# Nanobody variants against 5-formyltetrahydrofolate cyclo-ligase

The target is 5-formyltetrahydrofolate cyclo-ligase, possibly one domain of it: MENDKITDVSIYIAGLQATYRPAPDARHTTHWFSTDEVYTAIKNLDPSASITKEQVFLAMIDAGFKFQNRPGASGCDFRWMLQERNQ

Starting nanobody, numbered sequentially along the chain: QVQLQESGGGLVQAGGSLRLSCTTSGFIDPNYVISWFRQAPGEEREFVGAIRVLNGSTDYADSVKGRFTISRDNAKNTFYLQMNSLKTEDTAVYYCARSRTGSGSSGNTVWGQGTQVTVSS

Every structure and outcome here comes from computation, and none has been measured.

## Round 1: Gly102Tyr

Gly102Tyr adds an aromatic ring to the binder's CDR3. The starting design has no reliably modelled placement on the target, so the contacts of its residues are unknown. With this change, the complex is predicted to form less readily. The placement remains uncertain, and the start stays the incumbent.

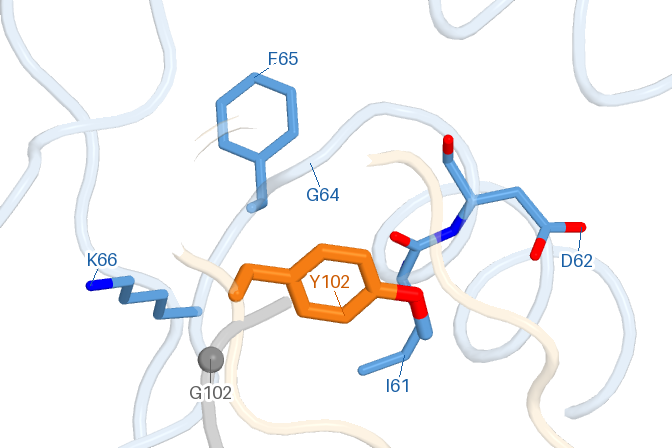
Gly102Tyr near target Ile61, Phe65 and Lys66, with the old binder overlaid on the new pose (old side chain gray, new orange, target residues blue). The close-ups each come from a single predicted structure, whose polar contacts are dashed; the text counts only contacts that most of the models share.

## Round 2: Ser35Arg

Ser35Arg swaps a small CDR1 hydroxyl for a long, positive side chain. The calculations indicate that this disfavors complex formation. There are no dependable contacts to explain why.

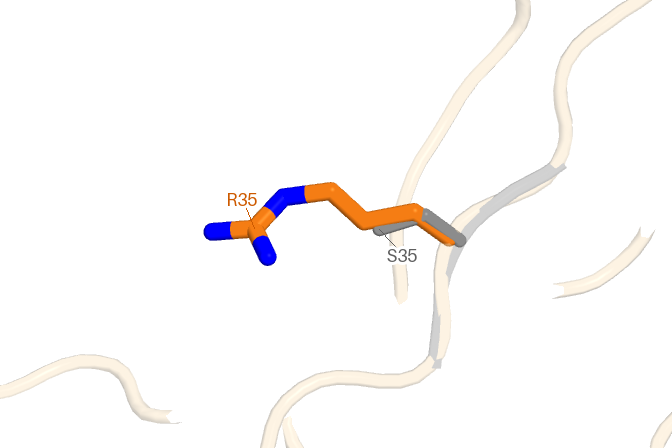
Ser35Arg in overlay, with no target residue close enough to draw.

## Round 3: Pro30Asp

Pro30Asp replaces a rigid CDR1 proline with an acid. The call is that predicted binding is down. The binder still lacks a clear placement, so blaming the charge would be a guess.

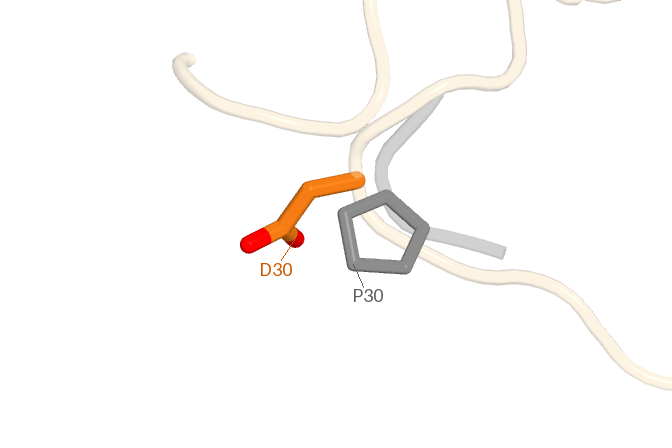
Pro30Asp in overlay, with no target residue nearby.

## Round 4: Ser105Tyr

Ser105Tyr keeps a hydroxyl in CDR3 but mounts it on a large ring. Bearing it, the binder is expected to bind less strongly. The model finds no definite seat for the ring.

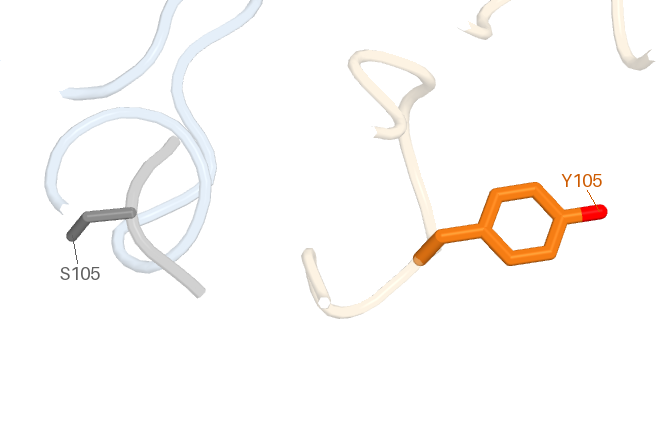
Ser105Tyr in overlay, with no target residue in drawing range.

## Round 5: Ser35Ile

Ser35Ile puts a branched hydrocarbon in CDR1. If the binder takes this change, its complex should form less readily in the model. Serine thus outranks both a charged and a greasy replacement, though with the pose unresolved, size is only a possible reason.

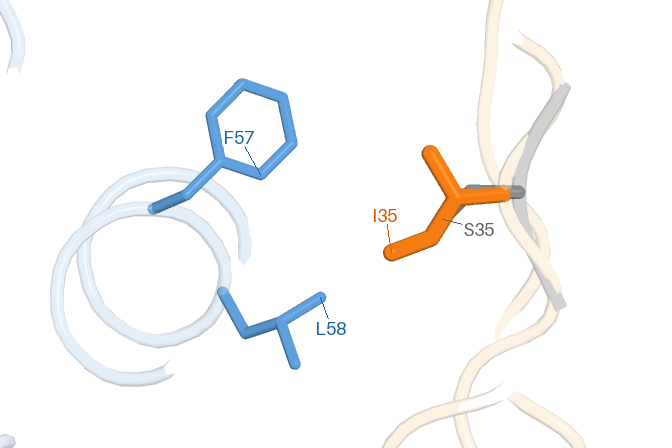
Ser35Ile in overlay, near target Phe57 and Leu58.

## Round 6: Gly102Ala

Gly102Ala adds a methyl group to CDR3 and restricts its backbone. By calculation, this works against complex formation. The docking is too uncertain to show whether lost flexibility matters.

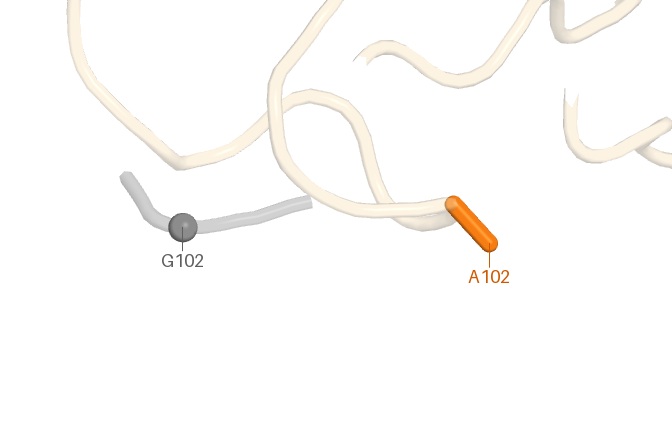
Gly102Ala in overlay, without nearby target residues.

## Round 7: Leu54Gly

Leu54Gly strips a hydrophobic side chain from the binder's CDR2. The computed call is that binding is down. Again, no trustworthy interface emerges to interpret.

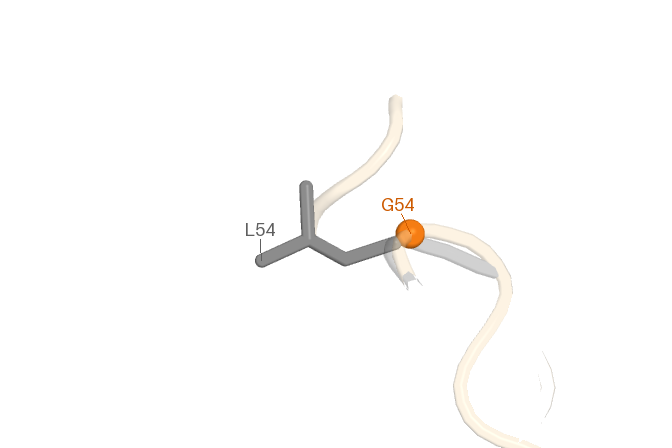
Leu54Gly in overlay, with no target residue near enough to show.

## Round 8: Thr101His + Gly104Met

These changes add an imidazole and a flexible thioether to CDR3. Carrying both, the binder is predicted to hold the target less strongly. The pose stays doubtful, and neither change can be singled out.

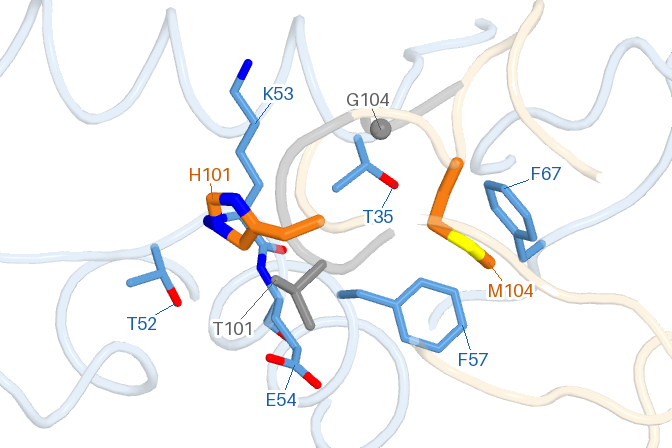
Thr101His + Gly104Met in overlay, near target Thr35, Lys53, Glu54, Phe57 and Phe67.

## Round 9: Gly104Asp + Ser105Asn

This pair places an acid and an amide side by side in CDR3. With them, the complex is expected to form less readily. No reliable contacts account for it.

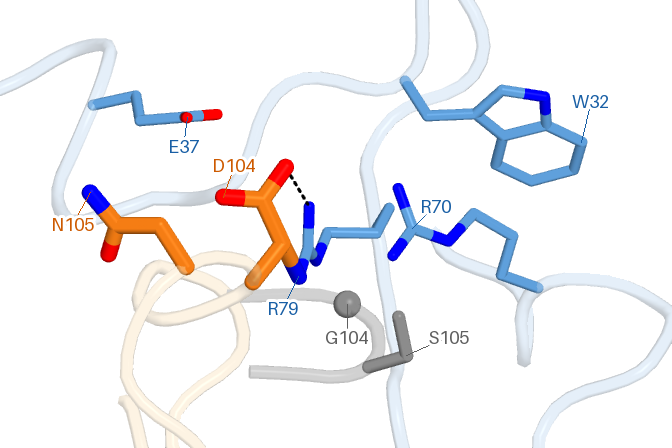
Gly104Asp + Ser105Asn in overlay, near target Trp32, Glu37, Arg70 and Arg79.

## Round 10: Gly102Arg

Gly102Arg gives CDR3 another positive charge. The calculations indicate that it disfavors the complex, whose geometry remains unsettled. The starting design is still the incumbent.

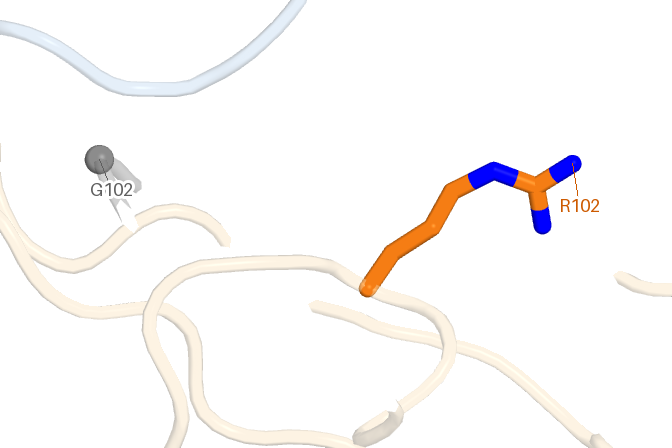
Gly102Arg in overlay, with no target residue close by.

## Round 11: Pro30Arg + Arg52Leu

Pro30Arg adds a positive charge to CDR1, while Arg52Leu trades one in CDR2 for a hydrocarbon. Neither old residue has assignable contacts. Here the call is that predicted binding is sharply up.

The binder now has a defined pose, with Arg30 forming a salt bridge to target Glu54 and Leu52 resting against target Phe57. Pairing a base with an acid and a leucine with an aromatic ring plausibly anchors it on this target helix, although the credit cannot be divided. Both changes enter the incumbent.

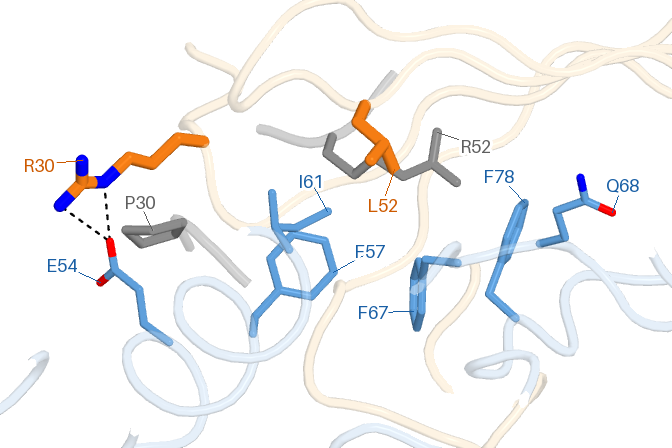
Pro30Arg + Arg52Leu with target Glu54, Phe57, Ile61, Phe67 and Phe78.

## Round 12: Asn31Phe

Asn31Phe replaces a CDR1 amide that only grazes target Glu54. Bearing it, the binder is predicted to bind more strongly.

Phe31 lies against target Glu54, Phe57 and Leu58, probably covering a nonpolar helix face that suits asparagine poorly. Binder Leu52 shifts from target Phe57 to Phe67, and binder Leu54 reaches target Ile61. Phe31 is carried forward.

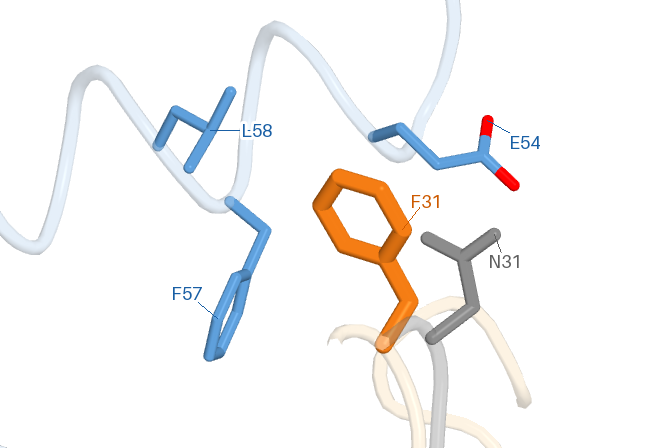
Asn31Phe with target Glu54, Phe57 and Leu58.

## Round 13: Gly102Tyr

Gly102Tyr now replaces a glycine that brushes target Thr35, Asp36 and Lys53. If the incumbent undergoes this change, its complex is predicted to form more readily.

Tyr102 nestles against target Thr35, Lys53 and Glu54, and hydrogen bonds to that glutamate. Binder Ser103 gains hydrogen bonds to target Asp36 and binder Thr109 meets target Cys76, while binder Leu52 leaves target Phe67. The same change loses in round 1, which suggests that the ring pays off only once other residues position the loop. Tyr102 joins the incumbent.

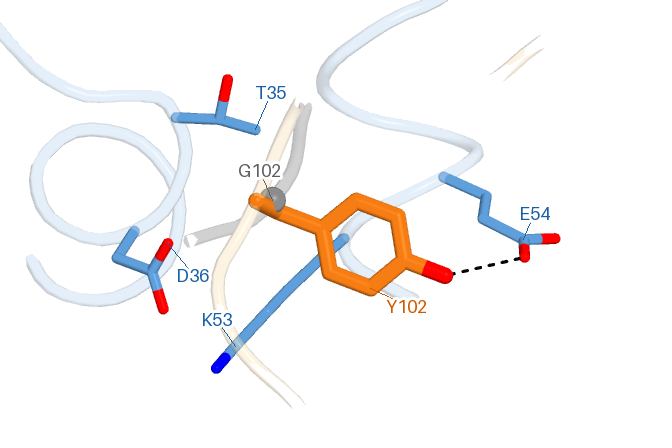
Gly102Tyr with target Thr35, Asp36, Lys53 and Glu54.

## Round 14: Thr101Leu

Thr101Leu enlarges a CDR3 residue that touches target Phe57 and Phe67 and makes a backbone hydrogen bond to target Thr35. The calculations indicate that this strongly disfavors complex formation.

Leu101 keeps those contacts, but binder Phe31, Val33 and Leu54 lose target Phe57, Phe67 and Ile61, respectively. Leucine suits aromatic neighbors chemically, so the likely problem is bulk that props the surfaces apart. Thr101 stays.

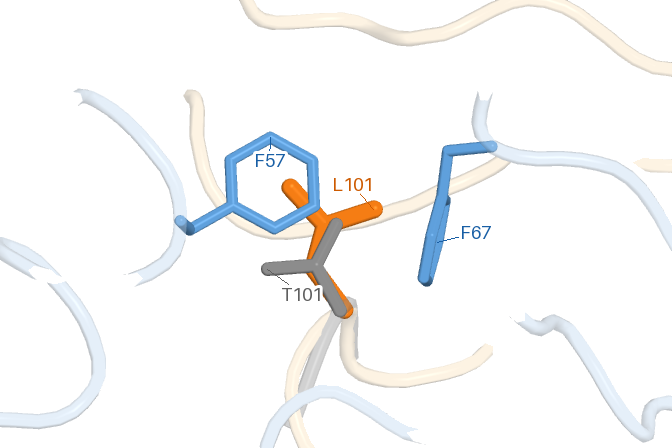
Thr101Leu with target Phe57 and Phe67.

## Round 15: Phe31Asn + Tyr102Arg

Phe31Asn removes the ring covering target Glu54, Phe57 and Leu58, and Tyr102Arg replaces the one against target Thr35, Lys53 and Glu54. The call for the pair is that modelled binding is far down.

Asn31 only skims target Glu54. Arg102 touches target Lys53 and bonds backbone to backbone with target Asp36. The salt bridge to target Glu54 passes from binder Arg100 to Arg30, binder Leu54 loses target Ile61, and binder Ser103 loses its backbone bond to target Asp36. Giving up both aromatic surfaces probably explains the drop, and the incumbent stands.

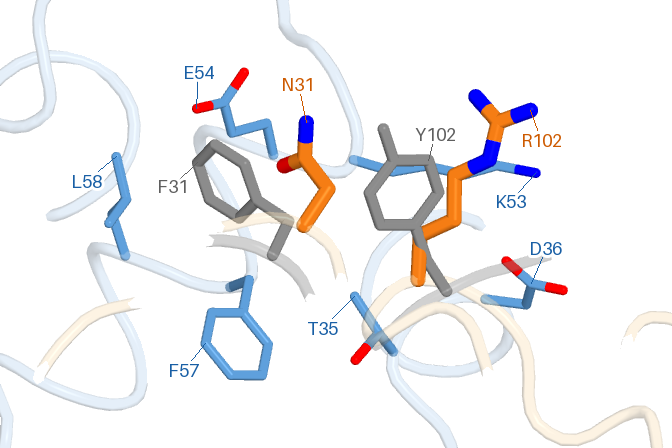
Phe31Asn + Tyr102Arg with target Thr35, Asp36, Lys53, Glu54, Phe57 and Leu58.

## Round 16: Ser103Gln

Ser103Gln lengthens a CDR3 residue whose backbone and hydroxyl both hydrogen bond to target Asp36. With glutamine, the binder is expected to bind about as strongly.

Gln103 gives up the side-chain bond but leans on target Asp36 and makes backbone hydrogen bonds to it and to target Lys53. The gains and the loss seem to cancel, and the incumbent keeps serine.

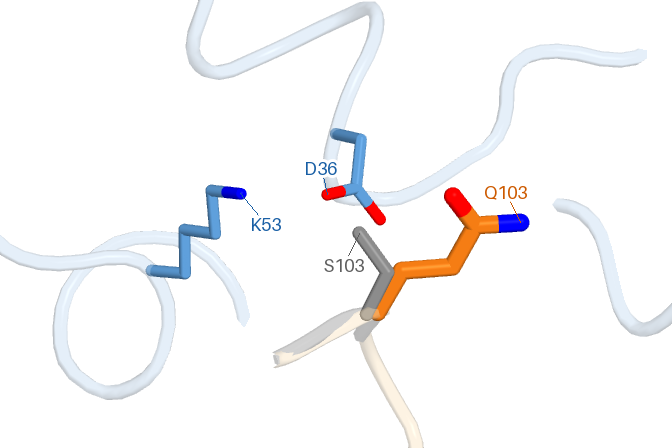
Ser103Gln with target Asp36 and Lys53.

## Round 17: Leu52Thr + Tyr102His

Both changes shrink a side chain. In the incumbent, Leu52 touches target Phe57, and Tyr102 engages target Thr35, Lys53 and Glu54. With the pair, the complex is predicted to form less readily.

Thr52 still meets target Phe57, while His102 retains target Thr35 and Lys53 but loses Glu54. Binder Ser103 and Thr109 also let go of target Asp36 and Cys76, respectively. Histidine's shorter reach may be responsible, though the less hydrophobic threonine could contribute. Neither is kept.

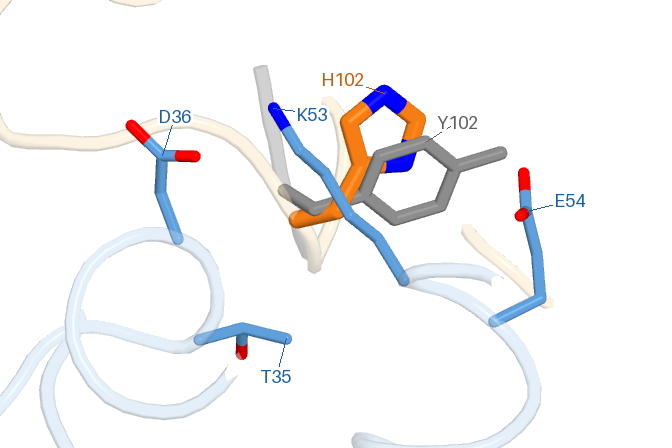
Tyr102His with target Thr35, Asp36, Lys53 and Glu54.

## Round 18: Leu54Val

Leu54Val shortens a CDR2 side chain spanning target Phe57, Leu58 and Ile61. The call is that predicted binding is essentially flat.

Val54 keeps target Phe57 and Ile61 but misses Leu58, while binder Leu52 picks up target Phe67, perhaps compensating. The incumbent retains Leu54.

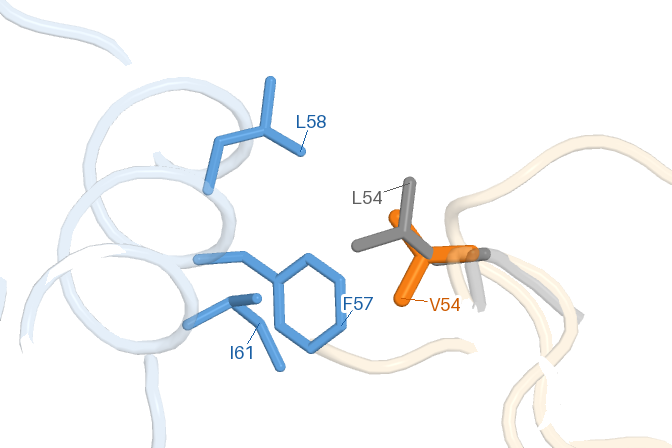
Leu54Val with target Phe57, Leu58 and Ile61.

## Round 19: Arg100Asn

Arg100Asn puts a short, neutral amide where CDR3 forms a salt bridge with target Glu54. Bearing it, the binder is computed to bind less strongly.

Asn100 makes no consistent contact. Binder Tyr102 gains backbone bonds to target Thr35 and Asp36, as does binder Ser105 to target Asp77. However, binder Leu54 and Thr109 lose target Ile61 and Cys76, and binder Ser103 loses its backbone bond to target Asp36. The new bonds apparently cannot repay the lost charge pair and packing, so Arg100 stays.

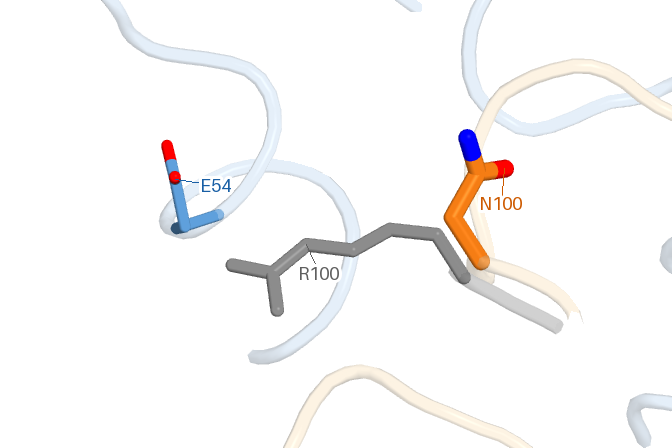
Arg100Asn with target Glu54.

## Pro30Arg + Asn31Phe + Arg52Leu + Gly102Tyr

The best design overall is the incumbent from round 13, which ranks far above the start and has a confidently predicted interface: QVQLQESGGGLVQAGGSLRLSCTTSGFIDRFYVISWFRQAPGEEREFVGAILVLNGSTDYADSVKGRFTISRDNAKNTFYLQMNSLKTEDTAVYYCARSRTYSGSSGNTVWGQGTQVTVSS

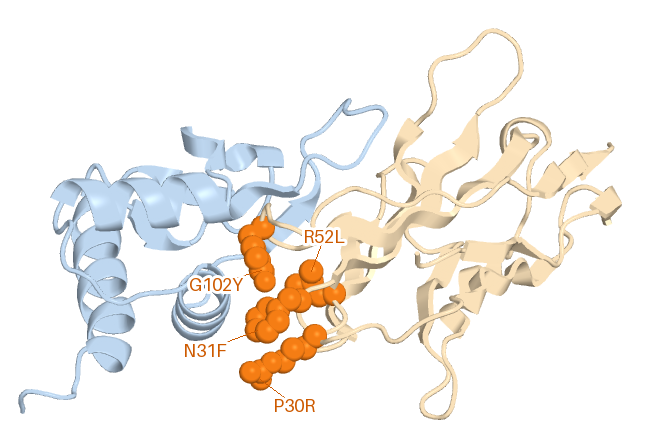
The whole final complex, with the target pale blue, the binder pale orange and side chains that differ from the start as orange spheres.

The predictions favor hydrophobic cover for target Phe57, Leu58 and Ile61, supplied by an aromatic ring at binder position 31 and aliphatic residues at 52 and 54. At 54, valine does about as well as leucine. Binder Arg30 also ends up against target Leu58, and its own contribution is never isolated. The binder's framework adds Phe37, Arg45 and Trp111 along the target loop from Ser74 to Cys76, though no round tests them.

In CDR3, the predictions favor a positive Arg100 for target Glu54, a compact Thr101 against target Phe57 and Phe67, and Tyr102 to combine packing with a hydrogen bond to target Glu54. Either serine or glutamine at binder position 103 suits target Asp36.

They argue against adding bulk at binder position 101, removing the charge at 100, or trading the rings at 31 and 102 for more polar residues. Tyr102 is favored only in the design whose CDR1 and CDR2 already sit on the target's hydrophobic helix face.